An asparagine sits at the heart of this site on a bacterial NUDIX domain-containing protein, offering hydrogen bonds from a loop between two arginines. Facing it is a 91-residue minibinder. Every structure and binding effect described here is a computational prediction, not a measurement.

Target sequence: MIQKHCFECGTALIEKELEEEGIVPYCPKCQQYRFPMYNVAVSMIVVDEETRKILLIQQYGKPSYILVAGYVNRGEAEEHAVVREVREETGLEVEHLRFNRTKFFEPSNTLMQPFGRL

Starting binder: NNHFDLRQFIYEATKNGRNATIHFDNDYDDGDDPYWTITATLTYTDKDGNTQTETYTVIVYDDSEDSDDEFLDSFQDLYFDVLQAMYRALQ

Structure prediction before any mutation:
Amino acid sequence: MIQKHCFECGTALIEKELEEEGIVPYCPKCQQYRFPMYNVAVSMIVVDEETRKILLIQQYGKPSYILVAGYVNRGEAEEHAVVREVREETGLEVEHLRFNRTKFFEPSNTLMQPFGRL
Amino acid sequence: NNHFDLRQFIYEATKNGRNATIHFDNDYDDGDDPYWTITATLTYTDKDGNTQTETYTVIVYDDSEDSDDEFLDSFQDLYFDVLQAMYRALQ
């Protein structure tokens, strides 16, 4: 996603060289570089230990089923977002978080932070 | 073996008036080097109205006490890869 205006003050961004970073959008009013922005989301693979079944949830208002997932809130740690999303979507409390690896999800410009449990 | 069973997971979506489904399955080969095969099958209606099928496969070796975690991680990775393929197919 290309930023055209400063998110702080609305001033049209200009292109400015930043050493070895190359051309980066810059707000001349704030005198600040405006680096690219991404959505950040977490996902959780939840397993019922007795049945060994992986929990999927029906996406609100849609006939599709997904892994537990959600966006990270402002000022929220990713691990907190995982616990919150699992609670909100399933009512379950999870404590054994294991990070998988970062994955870029291009369709929504999202950095996915996938987790599983131990 | 009493491992995970992905066959119950069926994902359906509609976008731009076209339908897609993703089916997951897994199989276990207990030969000399035991392994799971995780398969995702993406089926969708293309822009001409024809049904297209794409298959994605990941192999996970059952060679350690961490194999369950490796299976789950691999399924999660495949899940997002196939979701991305689905969204691109329905553009």

That asparagine, the target's N100, hydrogen-bonds with D73, Q76 and D77 on the binder's helix. The same helix lays L72, F75, Y79 and F80 against mostly hydrophobic target residues, while the binder's first strand contributes F9 and Y11. Each variant is made from the running best, initially this design.

## Variant 1: F80M and R88G

These helix mutations are predicted to destabilize the complex. F80 had rested against the target's S43, K103 and M112, while R88 formed a salt bridge with its E106. Losing either the ring or the charge could matter, but the variant cannot be placed reliably enough to tell.

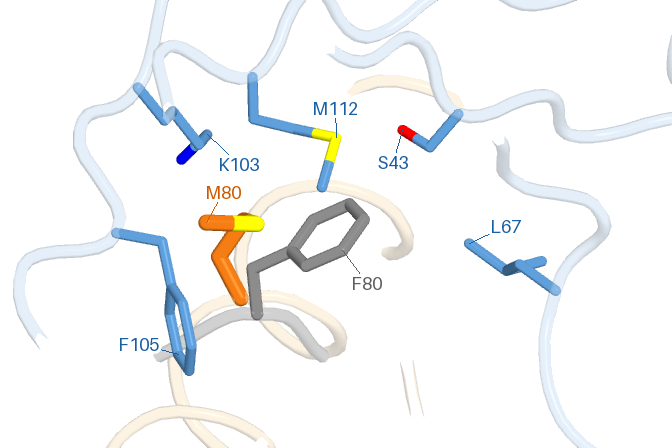
F80M, with the old side chain in gray, the new one in orange, and target residues including S43, K103 and M112 in blue. Here and below, any dashes link polar atoms that lie close in one sampled model; the description keeps to bonds found in a majority of the models.

## Variant 2: F9L and R88L

With leucine at both positions, predicted affinity falls. The first strand gives up the ring that lay on the target's I54 and L56, and the helix again loses the charge that paired with target E106. The new binding geometry is uncertain.

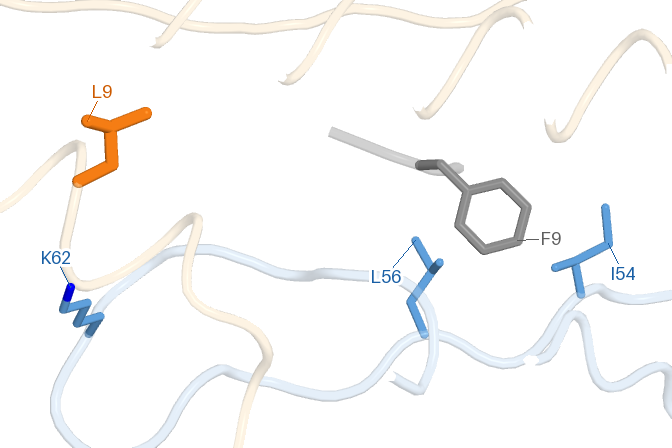
F9L laid onto the earlier pose, near target I54, L56 and K62.

## Variant 3: F4Y, Q8W and F9M

This trio is expected to make a weaker binder. Loop residues F4 and Q8 had only grazed the target; Y4 does no more, and W8 finds no lasting partner. The binder shifts, taking position 9 from the target's I54 and L56 to its F105, which suggests the original residues help set the orientation.

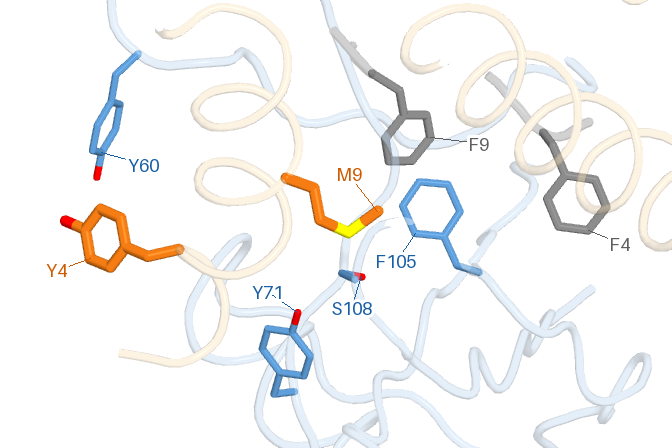
F9M and F4Y near target Y60 and F105, with the old binder laid onto the new pose.

## Variant 4: F4P and Q84D

Together, F4P and Q84D are predicted to be damaging. On the helix, Q84 had touched the target's F105 and P107 and hydrogen-bonded to its E106 backbone. Aspartate cannot donate that bond, and proline may constrain the binder's loop, though no dependable pose supports either explanation.

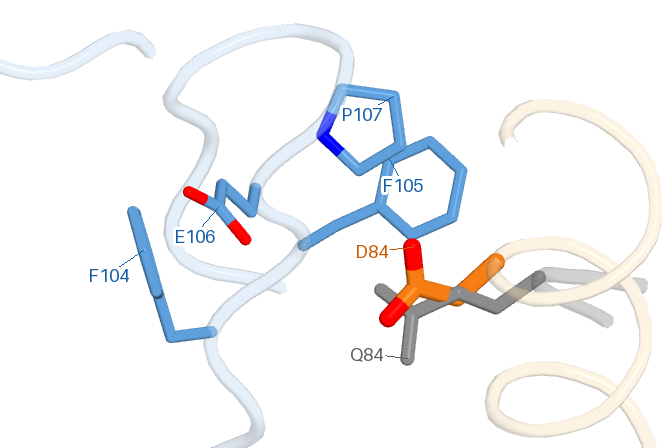
Q84D beside target F104, F105, E106 and P107.

## Variant 5: F4D, Q8E and D81W

This combination is inferior by the score. The new loop acids make little or no contact, and W81 abandons the helix's salt bridge to target K103 without replacing it. The binder also moves, pulling F9 and L72 away from the target's I54.

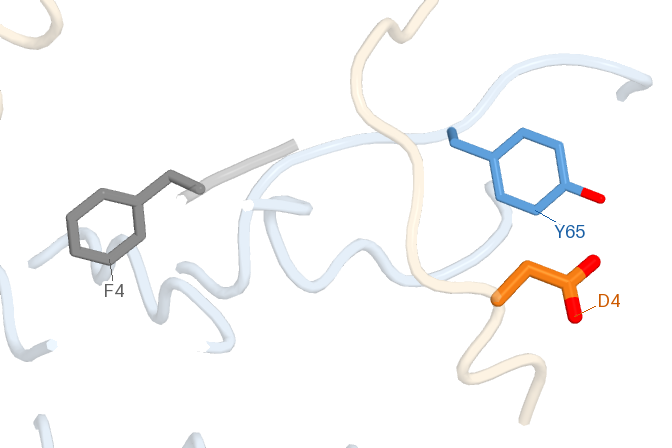
F4D near target Y65, with the old binder laid onto the new pose.

## Variant 6: Y11F and Y79L

Replacing both tyrosines is predicted to be tolerated, with no gain to carry forward. F11 on the strand still meets the target's I66, and L79 on the helix still meets its L67. Neither hydroxyl appears essential in this background.

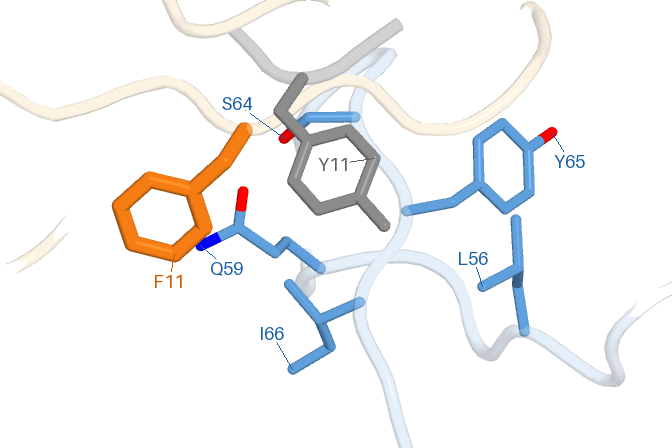
Y11F among target L56, Q59, Y65 and I66.

## Variant 7: E12L and D81W

Predicted affinity holds about steady with this pair, so the running best stays. Strand position 12 goes from brushing the target to lying against its K62, P63 and S64, with backbone hydrogen bonds to its Q59 and K62. W81 again forfeits the bridge to target K103, so gain and loss may cancel.

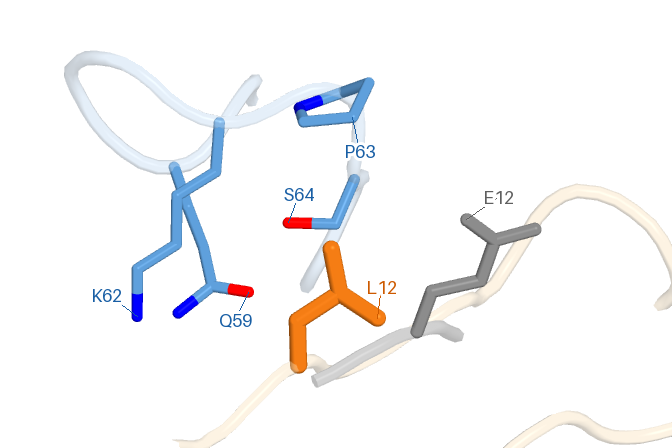
E12L beside target Q59, K62, P63 and S64.

## Variant 8: D68N, F75Y and D77E

These three helix mutations lower predicted affinity. N68 lacks the charge that paired with target R52, Y75 adds a hydroxyl to a ring that faced target I45 and I54, and E77 lengthens the acid that reached target N100 and R101. Each could disturb the fit, but the variant's placement is unresolved.

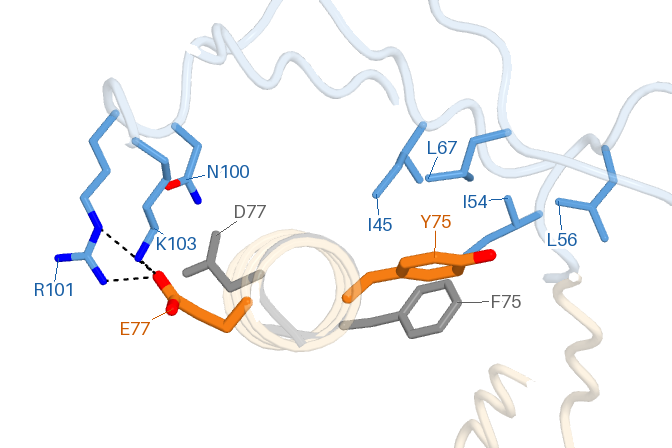
F75Y and D77E with target I45, I54, N100 and R101.

## Variant 9: D5T and Y87Q

The pair is predicted to be neutral and is not kept. In the binder's loop, T5 begins to graze the target's R52 and K53. Near the helix's end, Q87 retains contact with target P107 but loses target F105, suggesting that a ring here is dispensable.

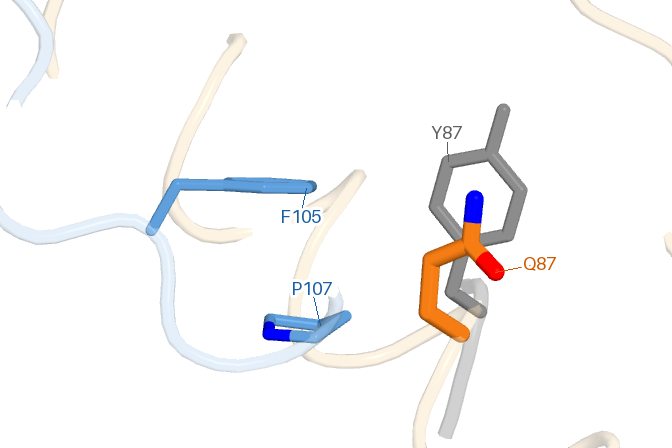
Y87Q next to target F105 and P107.

## Variant 10: H23V and Y35R

H23V with Y35R is predicted to stabilize the complex, and this becomes the running best. The positions lie on the binder's second and third strands, and neither steadily touches the target before or after. Contacts do not explain the gain; an effect on the binder's own fold is possible, since valine suits strands.

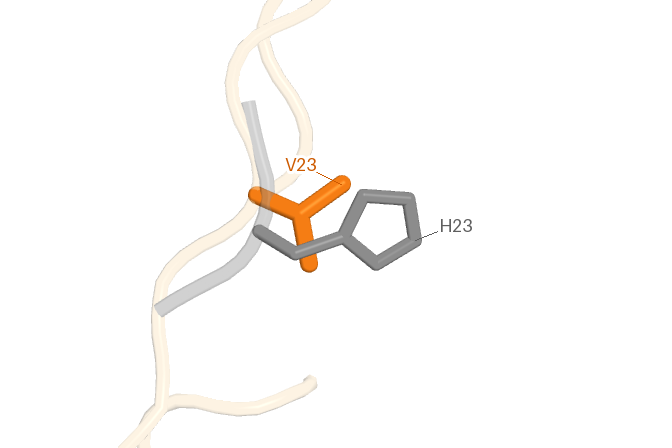
H23V, with no target residue close enough to draw.

## Variant 11: F75Q, F80H and D81E

Predicted affinity falls sharply with these helix mutations. Polar side chains replace the rings that covered the target's I45, I54 and M112, and the acid that paired with its K103 grows longer. Lost hydrophobic contact is a likely cause, although no reliable arrangement of the complex emerges.

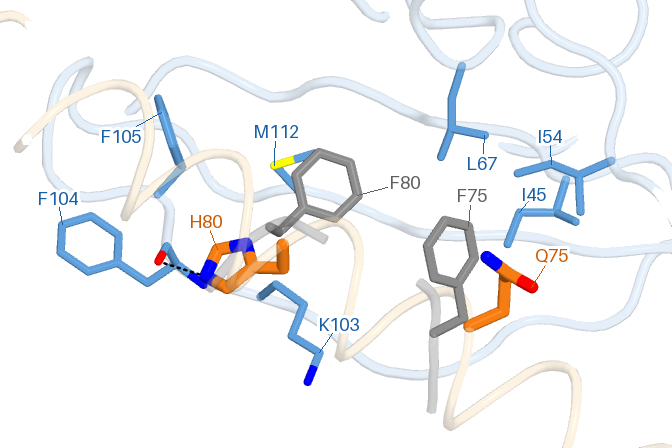
F80H and F75Q with target I45, I54, K103 and M112.

## Variant 12: D5A, L72A and Y79E

This variant is expected to be a far weaker binder. L72 had spanned the target's I45, V47 and I54, whereas the small A72 reaches only the first. E79 puts a charge against target L67 and loses the hydrogen bond that Y79 makes to its backbone in the running best. A5 stays peripheral as the binder shifts, so the helix mutations are the likelier culprits.

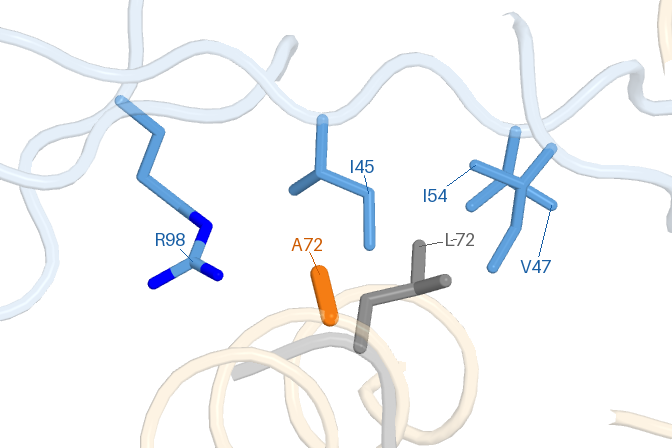
L72A facing target I45, V47, I54 and R98.

## Variant 13: Q76K and Y79F

The two mutations are predicted to be severely damaging. Q76 had nestled against the target's I45 and P114 while hydrogen-bonding to its N100 and F115 backbone. Lysine cannot both donate and accept as an amide does, and F79 lacks the hydroxyl that bound target L67. The earlier tolerance of Y79L points toward K76, but the pose is too uncertain to confirm this.

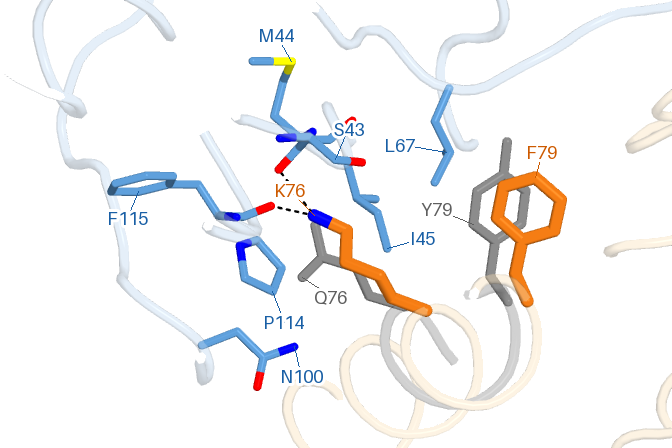
Q76K and Y79F among target I45, L67, N100, P114 and F115.

## Variant 14: F9W, I10V and Q76D

By the score, this set is inferior to the running best. W9 keeps target L56 but loses target I54, and V10 no longer makes the backbone pairing with target Y65. D76 gains a salt bridge to the target's K103 while giving up the bond to its F115. A new charge pair apparently cannot cover the combined losses.

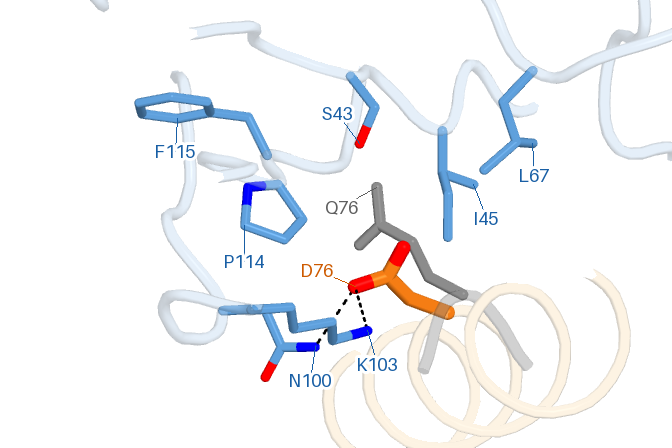
Q76D surrounded by target I45, N100, K103, P114 and F115.

## Variant 15: F9Y and Q84E

F9Y plus Q84E is predicted to destabilize the complex. Y9 adds a hydrogen bond to the target's I54 backbone but loses touch with its L67. E84 packs as glutamine did, yet trades a hydrogen bond to target E106 for a negative charge near that acid. Repulsion plausibly contributes.

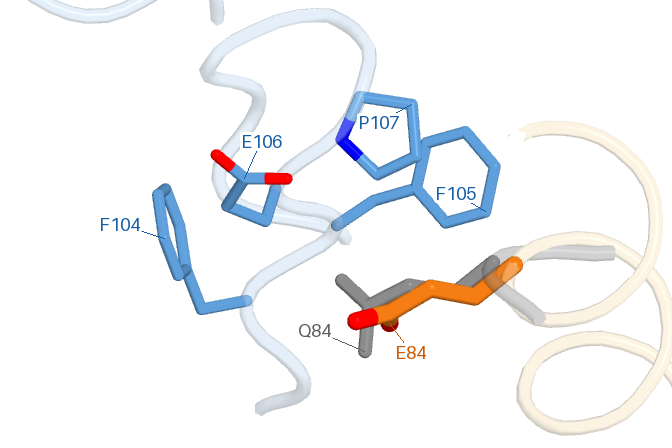
Q84E alongside target F105, E106 and P107.

## Variant 16: W36Y, D69T and L83K

Predicted affinity rises with these three, and all are carried forward. Strand position 36 still only skims the target's R52. On the helix, T69 touches target R98 without the former salt bridge, and K83 makes less contact with target F105 than leucine did. Binder D77 gains a hydrogen bond to target N100 but loses a bridge to target K103. These contacts offer no clear reason for the improvement.

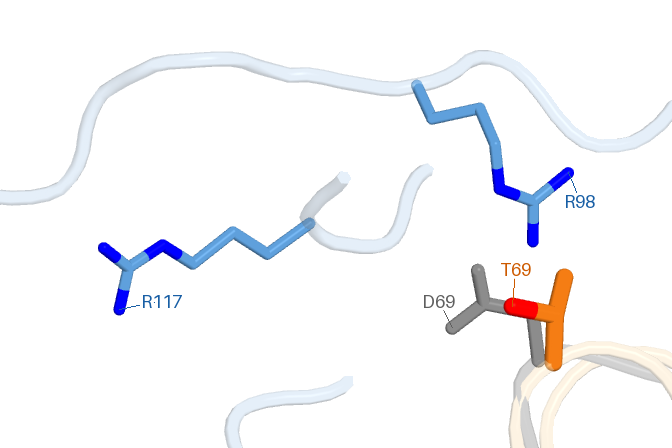
D69T near target R98 and R117.

## Variant 17: Y79I and Y87W

A weaker binder is expected from this pair. I79 still touches the target's L67 but cannot hydrogen-bond to its backbone, while the larger W87 meets the same target residues as before, F105 and P107. The binder's L72 and F80 also lose contacts, hinting that the helix sits less snugly.

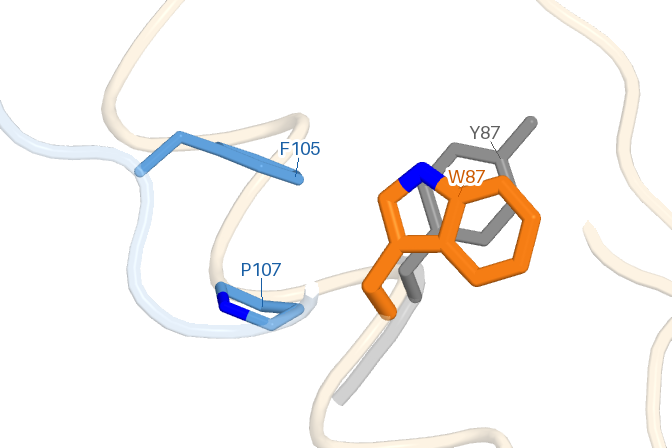
Y87W against target F105 and P107.

## Variant 18: T41V and A85L

These mutations are predicted to be advantageous and join the running best. Neither position 41, on the third strand, nor 85, on the helix, has a steady target contact in either form. Elsewhere, binder R7 now hydrogen-bonds to the target's I54 backbone and leans on its K53, despite their like charges. Better packing within the binder is one possible explanation.

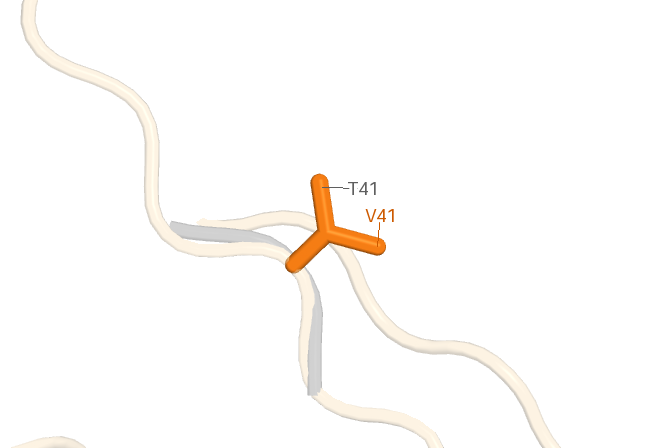
T41V, with no target residue near enough to show.

## The final design

Variant 18 is the overall best, far superior to the start by the score, with a confidently predicted interface. It carries H23V, Y35R, W36Y, T41V, D69T, L83K and A85L.

Final binder: NNHFDLRQFIYEATKNGRNATIVFDNDYDDGDDPRYTITAVLTYTDKDGNTQTETYTVIVYDDSEDSDTEFLDSFQDLYFDVKQLMYRALQ

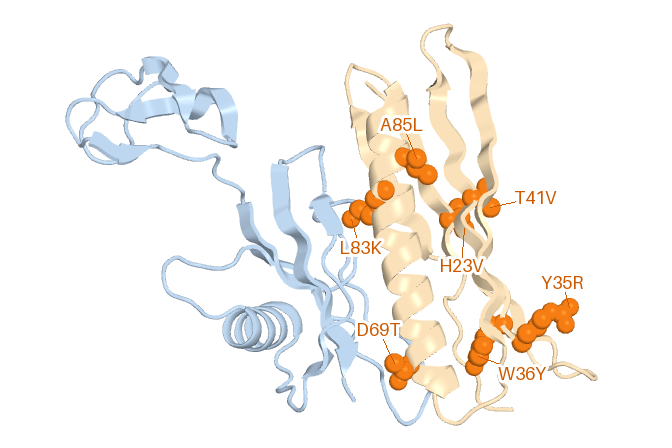
The whole final complex, with the target in pale blue, the binder in pale orange, and side chains that differ from the start as orange spheres.

## What this target wants

The predictions favor a helix with large hydrophobic side chains at L72, F75 and F80, covering the target's I45, V47, I54, L67 and M112. Among them belongs a neutral amide, Q76, bonding to the target's N100 and F115 backbone. Another, Q84, suits the target's E106 backbone. Complementary charges surround this core: binder D68, D73, D77 and D81 meet target R52, R98, R101 and K103, while binder R88 pairs with target E106.

Beside the helix, the models favor phenylalanine at binder position 9, against target L56, and a strand that pairs with the target's Y65 backbone. Binder positions 11, 69, 83 and 87 allow some latitude, and 79 accepts tyrosine or, in the starting background, leucine.

Predicted affinity falls in variants that shrink the hydrophobic core or make it polar, put a charge at binder position 76 or 84, or replace F9 or R88. Those mutations all came with others, so individual blame remains an inference. The predicted gains come from leaving the central contacts in place and changing residues at the edge of the interface or away from it.